The target was N-(5'-phosphoribosyl)anthranilate isomerase.

Target sequence: MPSTTAASSGTSTSPRAPRSVRTSSAVRTRVKICGITNPGDARTAVAAGADALGVVLAPSSRQVTIAEAARALADVPPLVARVGVFVNADPAYVAEAVERIGLTYVQFHGDESPEVCAAAPVPVIKAMQVGTAFALEDLEPFGAAVRAFLLDATDPRKRGGTGRTFNWQLLTRNRPDGLHLILAGGLSPQNVAEAIRIARPFAVDVSSGVEEHPGHKDPIKIAAFMAAVRAADEEG

Starting minibinder: GMTLVEQLRDLIEKANDSGRSFPEDIAIRMRRFLEEIEDPSTSEQHKRDLIDSMKAYVEDLSEFRDEKMDEILDVIRKMQ

Predicted complex (target, then binder):
């Protein structure tokens, strides 16, 4: 009697969540809302539960200046990440942005080398364009120089393209433990739950998919996006 | 005649004065753009970046692309 009950008592004394299966995505999928251009949208994103807000400091329909970004993020509370997005920027510009805006991460979205990433003044998210030839081995040269990889399925050369979705199945095999992947590119309230179920990323990133028009967020779409993420997390 | 910047300013002000068909935040963004490219302290490289960004911005405003916005976009394209 004691031998069987002692071995199983840990499972029978706590009817809490099953040991692991129901929580295969037990770590809540993080949400980054990018393309923030103004403080009202920043407050909306924070209130909806976003984990990170992005400001674009490179040529883009959502570009802001350092001064505009500092104003947009001025009231962001502690523990919400403030991410600056750059494309092959001068290191002095990156350093100024980090200081004046109070960035907690930089996102390098261009051809920045591992050495550029290692030299950054705050932790780095490296964005990788993911086409049909992309493989997780492409991330290896960056090593410890980056804290997370953002996998961008957007193909700027194929604007309005029918291939808006990245084949998320490519991420289901041979993924190293502890690799923090952020899925980006074409995510919306309508597709993010499927992306999470297939890829089980550390985080998802959304910009235009929650906008009323470029650079202006839609609170209803943000709420729908967050709900879809929560629903996918609950399904495991 | 009018420079491209002067043409753009006239088009933006006219669109704002004559019953704008797009939200005010779009108008504010375009006025801010004009202020920056007219600022003597703005470097030439920064001006080129701003023009590229404004072009991308207006092209993305597909639901607000009426005749007035198309005129604005045409001038922006000439500034590149």
């Amino acid at each position: 009697m004691p031998s069987t009950t002692a071995a199983s008592s840990g499972t029978s004394t706590s009817p809490r969540a099953p040991r692991s299966v129901r929580t295969s995505s037990a770590v809540r999928t993080r949400v980054k809302i990018c393309g923030i251009t103004n403080p009202g949208d920043a407050r909306t994103a924070v209130a909806a539960g976003a984990d990170a807000l992005g400001v674009v400091l490179a040529p883009s329909s959502r570009q802001v200046t350092i001064a505009e970004a500092a104003r947009a993020l001025a009231d962001v509370p502690p523990l919400v990440a403030r991410v600056g997005v750059f494309v092959n920027a001068d290191p002095a510009y990156v350093a100024e942005a980090v200081e004046r805006i109070g960035l907690t991460y930089v996102q390098f979205h261009g051809d920045e080398s591992p050495e550029v990433c290692a030299a950054a003044p705050v932790p780095v998210i490296k964005a990788m364009q993911v086409g049909t030839a992309f493989a997780l081995e492409d991330l290896e040269p960056f090593g410890a120089a980056v804290r997370a990889f953002l996998l961008d399925a957007t193909d700027p050369r194929k604007r309005g393209g029918t291939g808006r979705t990245f084949n998320w199945q490519l991420l289901t095999r041979n993924r190293p433990d502890g690799l923090h992947l952020i899925l980006a590119g074409g995510l919306s309230p309508q597709n993010v739950a499927e992306a999470i179920r297939i890829a089980r990323p550390f985080a998802v990133d959304v910009s235009s998919g929650v906008e009323e028009h470029p650079g202006h967020k839609d609170p209803i779409k943000i709420a729908a996006f967050m709900a879809a993420v929560r629903a996918a997390d609950e399904e495991g | 005649g009018m420079t491209l910047v002067e043409q753009l300013r006239d088009l933006i002000e006219k669109a704002n004065d004559s019953g704008r068909s797009f939200p005010e935040d779009i108008a504010i963004r375009m006025r801010r753009f004009l202020e920056e490219i007219e600022d003597p302290s703005t470097s030439e490289q920064h001006k080129r970046d701003l023009i590229d960004s404004m072009k991308a911005y207006v092209e993305d405003l597909s639901e607000f692309r009426d005749e007035k916005m198309d005129e604005i976009l045409d001038v922006i394209r000439k500034m590149q």

All structures and outcomes here came from computation, and none was measured in an experiment.

## Round 1: Ser53 to tyrosine

The first swap put tyrosine in place of Ser53 on the binder's third helix, where serine hydrogen-bonded to the target's Gln63 and Ser60 backbone. With it applied, predicted binding fell below the baseline, which was the starting design. The variant could not be placed reliably on the target. A bulky ring probably could not position its hydroxyl where serine's had been.

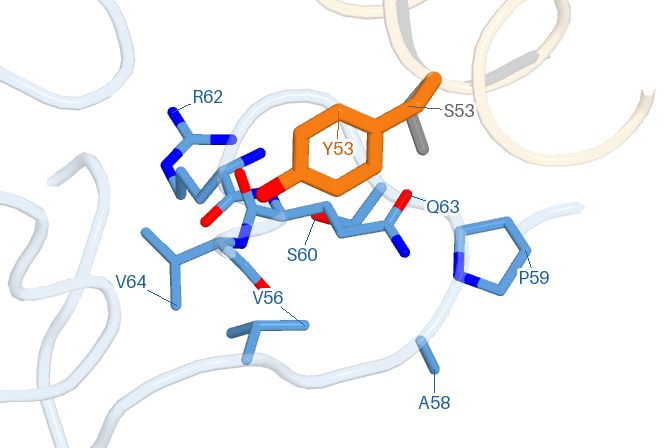
Tyrosine (orange) in place of binder Ser53 (gray), laid onto the earlier pose, with target residues in blue, including Pro59, Ser60 and Gln63. Dashes in these pictures mark polar contacts in a single prediction; the text follows the consensus of the predictions, so the two can differ.

## Round 2: Asp25 to lysine

Lysine went in place of Asp25, a residue on the binder's second helix that hydrogen-bonded to target His213 and rested against His216. As I read the prediction, this was a loss for binding. No dependable complex emerged, though a longer, oppositely charged side chain plausibly spoiled the fit to the histidines.

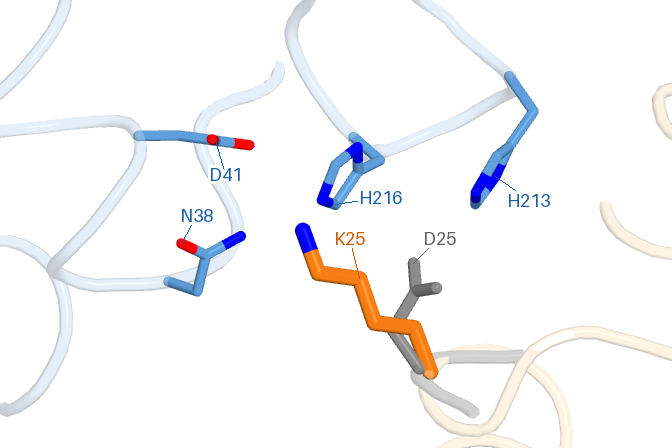
Lysine in place of Asp25, laid onto the earlier pose near target Asn38, Asp41, His213 and His216.

## Round 3: Leu61 to threonine

Threonine was tried in place of Leu61, which lay on the binder's third helix against target His213 and Pro214. The prediction was a poorer binder than the baseline. Its position on the target was uncertain, but the smaller, more polar threonine may have lacked leucine's reach toward those rings.

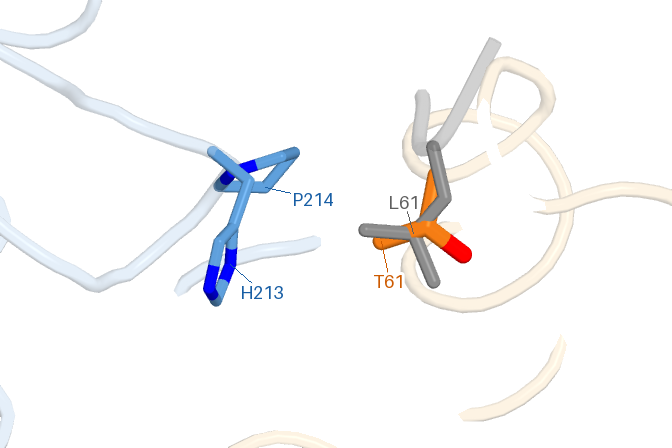
Threonine in place of Leu61, beside target His213 and Pro214.

## Round 4: Leu61 to isoleucine

Isoleucine in place of binder Leu61 altered the same contact with target His213 and Pro214. From what the model said, it likely diminished binding, and no trustworthy arrangement was found. Isoleucine is as large and as nonpolar as leucine but branches nearer the backbone, which suggested that shape mattered here.

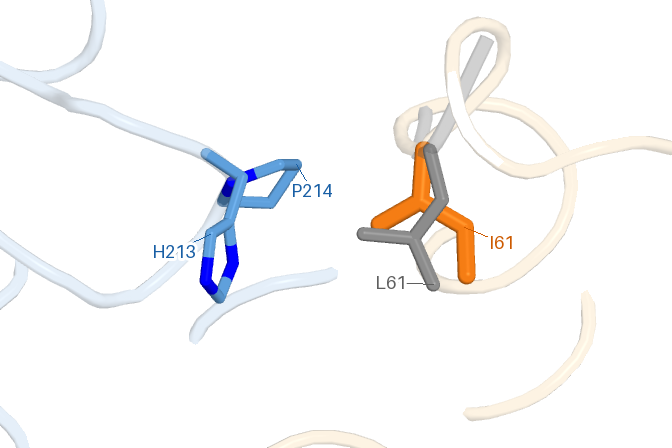
Isoleucine in place of Leu61, with target His213 and Pro214.

## Round 5: Ser53 to alanine

This round put alanine in place of binder Ser53, the hydrogen-bonding partner of target Ser60 and Gln63. Following the swap, the binder was expected to hold the target less tightly. Its placement was unresolved. Since alanine adds no bulk, the missing hydroxyl was the likeliest cause.

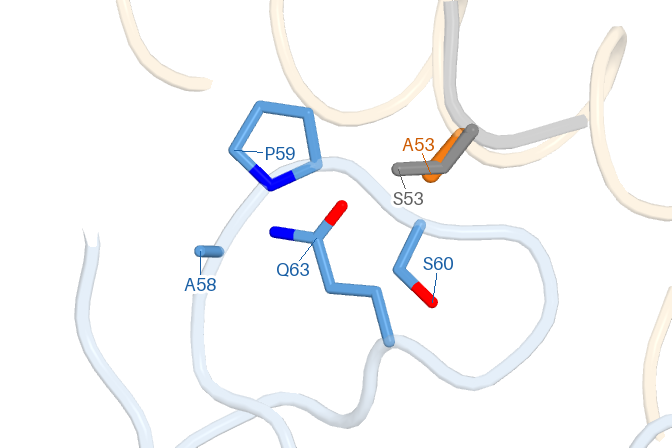
Alanine in place of Ser53, near target Ala58, Pro59, Ser60 and Gln63.

## Round 6: Leu61 to phenylalanine

Phenylalanine went in place of binder Leu61, next to target His213 and Pro214. With the aromatic ring installed, modelled binding was reduced, and the complex was too uncertain to interpret. Smaller, equal-sized and larger replacements had all fallen short, so leucine's particular shape seemed to suit either the interface or the binder's own fold.

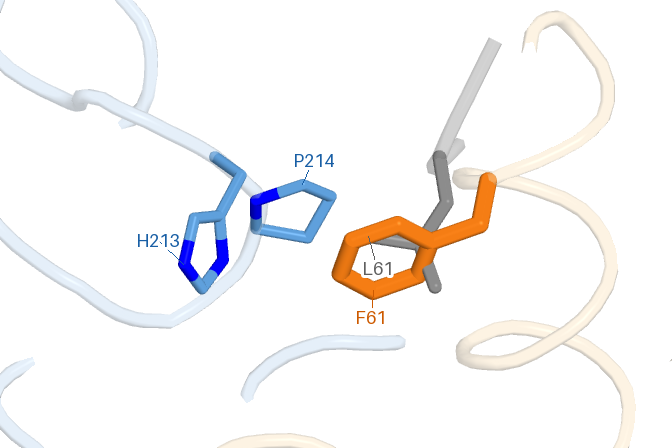
Phenylalanine in place of Leu61, alongside target His213 and Pro214.

## Round 7: Arg29 to tyrosine

Tyrosine was put in place of Arg29, which reached from the binder's second helix to hydrogen-bond with the backbone of target Ser61. I took the computed result as a loss for binding. No clear binding mode appeared. A rigid phenol was probably a poor substitute for arginine, whose flexible chain can deliver hydrogen-bond donors to backbone carbonyls.

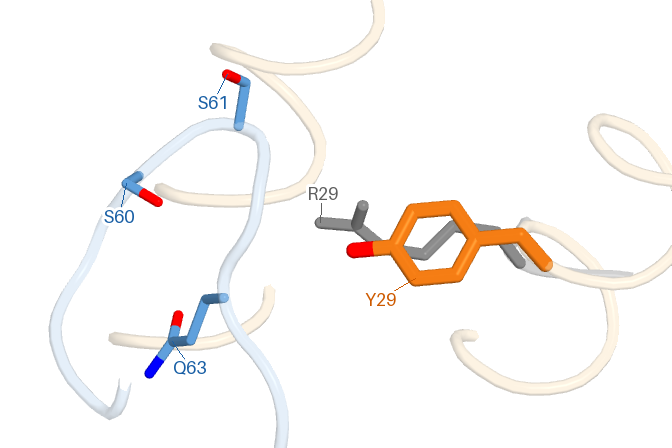
Tyrosine in place of Arg29, near target Ser60, Ser61 and Gln63.

## Round 8: Tyr57 to methionine

Methionine went in place of Tyr57, on the binder's third helix, whose ring leaned on target Ser61 and Pro214. The result was a far better predicted binder, and it became the baseline.

Met57 kept only the Ser61 contact. Elsewhere, binder Pro23 met target His213, while binder Phe33 settled against target Gln63 and Arg29 hydrogen-bonded to that glutamine's backbone. Binder Glu36 no longer sat close to the like-charged target Glu68. In exchange, binder Asp60 lost its salt bridge to target Arg62, and binder Leu61 lost touch with target Pro214. The slimmer, flexible methionine may have let the whole binder seat itself more favorably.

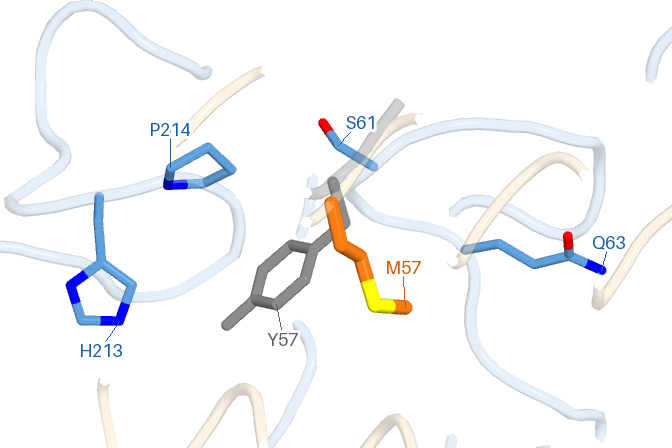
Methionine in place of Tyr57, among target Ser61, Gln63, His213 and Pro214.

## Round 9: Asp25 to serine

With Met57 carried forward, serine was tried in place of binder Asp25, which touched target His213 and His216 and hydrogen-bonded to the former. According to the model, this likely diminished binding severely. The variant had no reliable placement, but a short, neutral hydroxyl presumably could not stand in for the carboxylate.

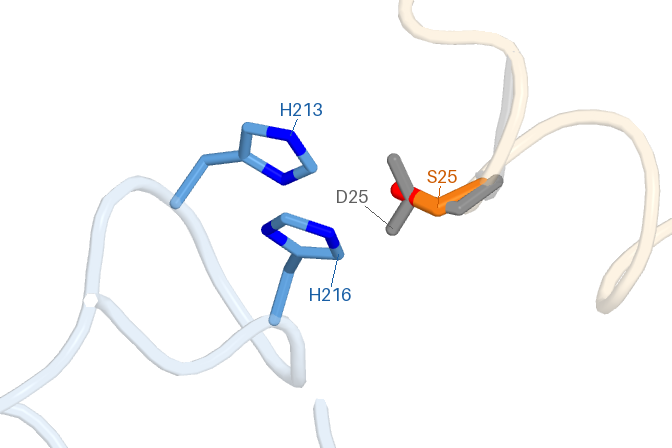
Serine in place of Asp25, beside target His213 and His216.

## Round 10: Asp52 to glutamate

Glutamate went in place of Asp52, which only grazed target Pro59 from the binder's third helix. After this swap the binder was predicted to bind more tightly, and Glu52 joined Met57 in the baseline. The new side chain lay against Pro59, its extra methylene probably supplying reach without changing the charge.

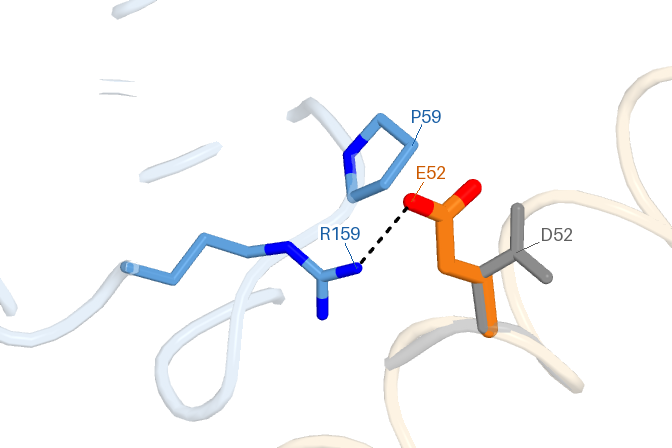
Glutamate in place of Asp52, with target Pro59 and Arg159.

## Round 11: Arg29 to aspartate

Aspartate was put in place of binder Arg29, which by then contacted target Thr37 and hydrogen-bonded to the backbones of Ser61 and Gln63. With this applied, predicted binding dropped sharply, and no credible complex was obtained. Short and negative, aspartate likely could neither reach those carbonyls nor donate hydrogen bonds to them.

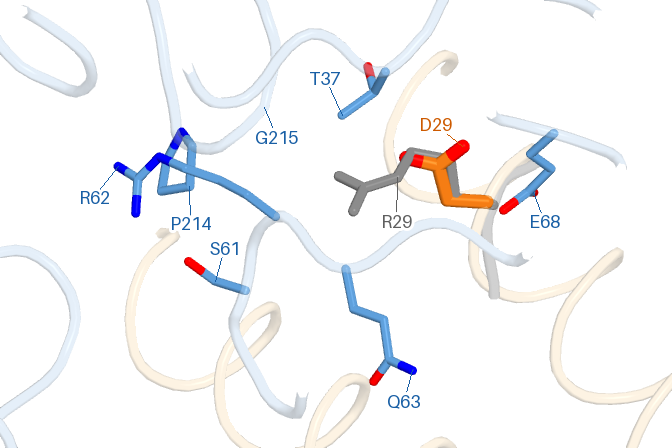
Aspartate in place of Arg29, laid onto the earlier pose near target Thr37, Ser61, Gln63 and Glu68.

## Round 12: Leu50 to threonine

Threonine went in place of Leu50, on the binder's third helix, which just brushed target Gln63 and Thr65. To my eye, the prediction was a large loss for binding.

Thr50 made no consistent target contact, and binder Phe33 and Glu36 both came away from target Thr65. Binder Arg29 and Leu61 gained contacts with target Pro214, and the salt bridge from binder Asp60 to target Arg62 returned, but these did not compensate. Threonine, smaller and less suited to a helix, may have undermined the surface facing Thr65.

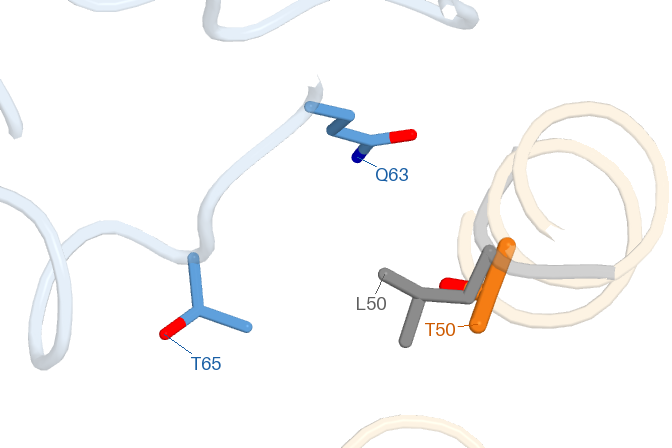
Threonine in place of Leu50, near target Gln63 and Thr65.

## Round 13: Arg29 to lysine

Lysine in place of binder Arg29 kept a positive charge at the position that met target Thr37 and the Ser61 and Gln63 backbones. It was computed to be a much poorer binder than the baseline, with no well-defined position on the target. Charge alone seemed insufficient, pointing to arginine's flat guanidinium group, which can bridge neighboring carbonyls.

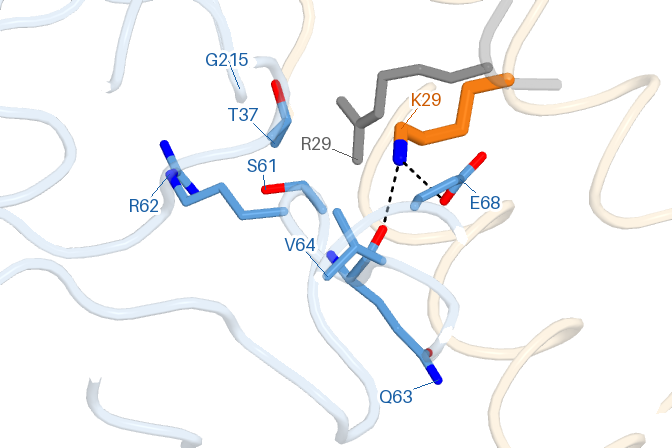
Lysine in place of Arg29, with target residues including Thr37, Ser61 and Gln63.

## Round 14: Asp25 to alanine

Alanine was tried in place of binder Asp25, opposite target His213 and His216. Going by the model, it likely weakened binding greatly. Ala25 only skimmed His216, so losing the His213 hydrogen bond and close contact with the rings was the probable cause.

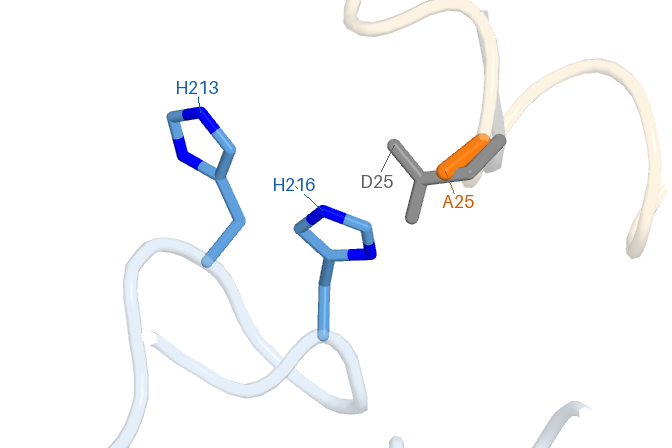
Alanine in place of Asp25, near target His213 and His216.

## Round 15: Glu52 to leucine

Leucine went in place of binder Glu52, which rested on target Pro59. Following the swap, the binder was expected to bind about as tightly as the baseline, and Glu52 stayed. Leucine also lay against Pro59, suggesting that reaching the proline's nonpolar ring mattered more than charge.

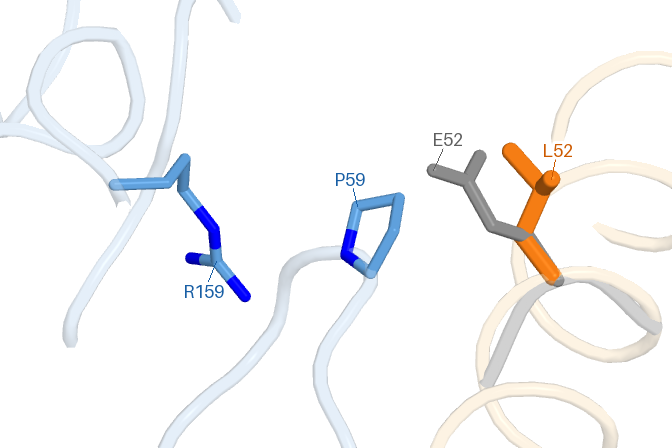
Leucine in place of Glu52, with target Pro59 and Arg159.

## Round 16: Asp25 to glutamate

Glutamate in place of binder Asp25 lengthened the acid that hydrogen-bonded to target His213 and touched His216. With it applied, modelled binding was greatly reduced. Glu25 retained His216, but both it and binder Ile26 lost His213, although binder Asp60 regained its salt bridge to target Arg62. The site apparently needed the carboxylate at aspartate's distance from the helix.

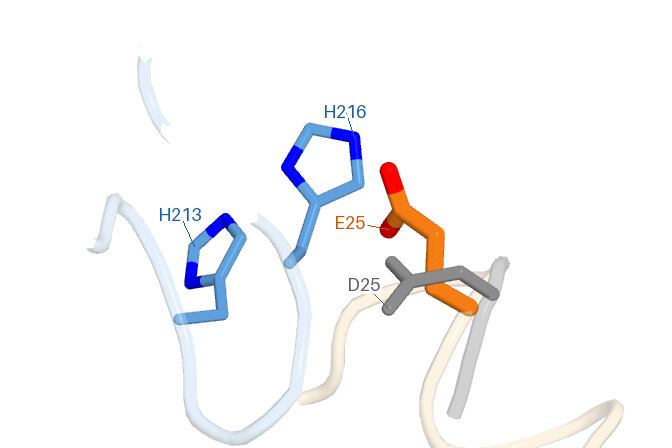
Glutamate in place of Asp25, beside target His213 and His216.

## Round 17: Leu50 to tyrosine

Tyrosine was put in place of binder Leu50, which made only glancing contact with target Gln63 and Thr65. As I saw it, the prediction was a gain for binding, and the swap was kept. Tyr50 sat against both residues, its broad ring probably filling space that leucine had left open.

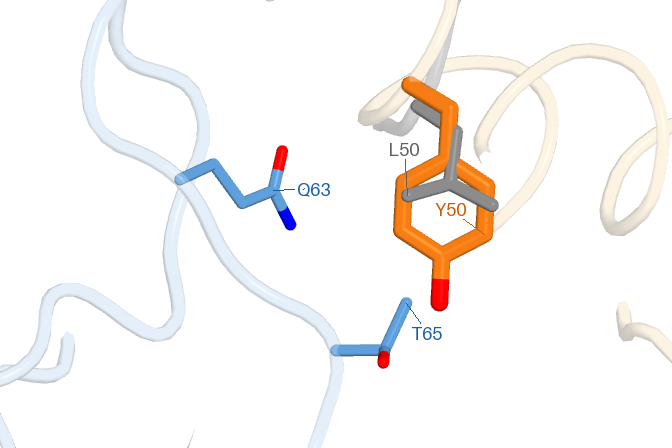
Tyrosine in place of Leu50, with target Gln63 and Thr65.

## The best design and the target's preferences

The best design carried Tyr50, Glu52 and Met57. It ranked far above the start in predicted binding, and its interface was modelled with confidence.

Final sequence: GMTLVEQLRDLIEKANDSGRSFPEDIAIRMRRFLEEIEDPSTSEQHKRDYIESMKAMVEDLSEFRDEKMDEILDVIRKMQ

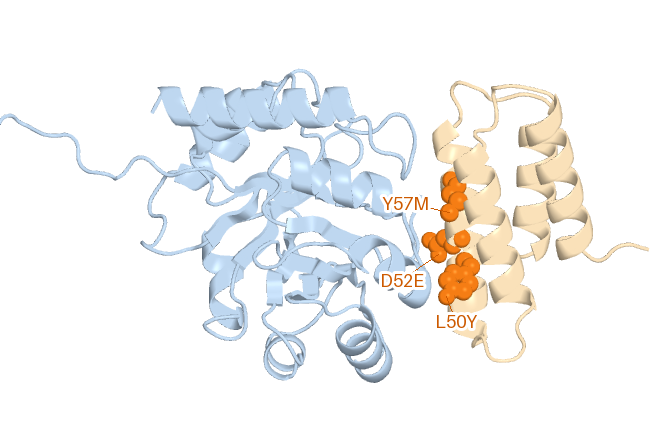
The final complex, with the target pale blue, the binder pale orange and the changed side chains Tyr50, Glu52 and Met57 as orange spheres.

The predictions favored a binder whose second and third helices fitted closely against the target's loops at Pro59 to Thr65 and His213 to His216. The polar anchors were binder Asp25 at the target histidines, binder Arg29 along the loop backbones, and binder Ser53 at target Ser60 and Gln63. None tolerated the replacements tried.

Around them, the predictions favored methionine over tyrosine at binder position 57, a broad tyrosine ring at 50, leucine at 61, and a side chain at 52 that reached target Pro59, whether glutamate or leucine. They argued against shrinking position 50 to threonine, and against trusting chemical similarity where geometry appeared to matter: glutamate at 25, lysine at 29 and isoleucine at 61 all lowered predicted binding.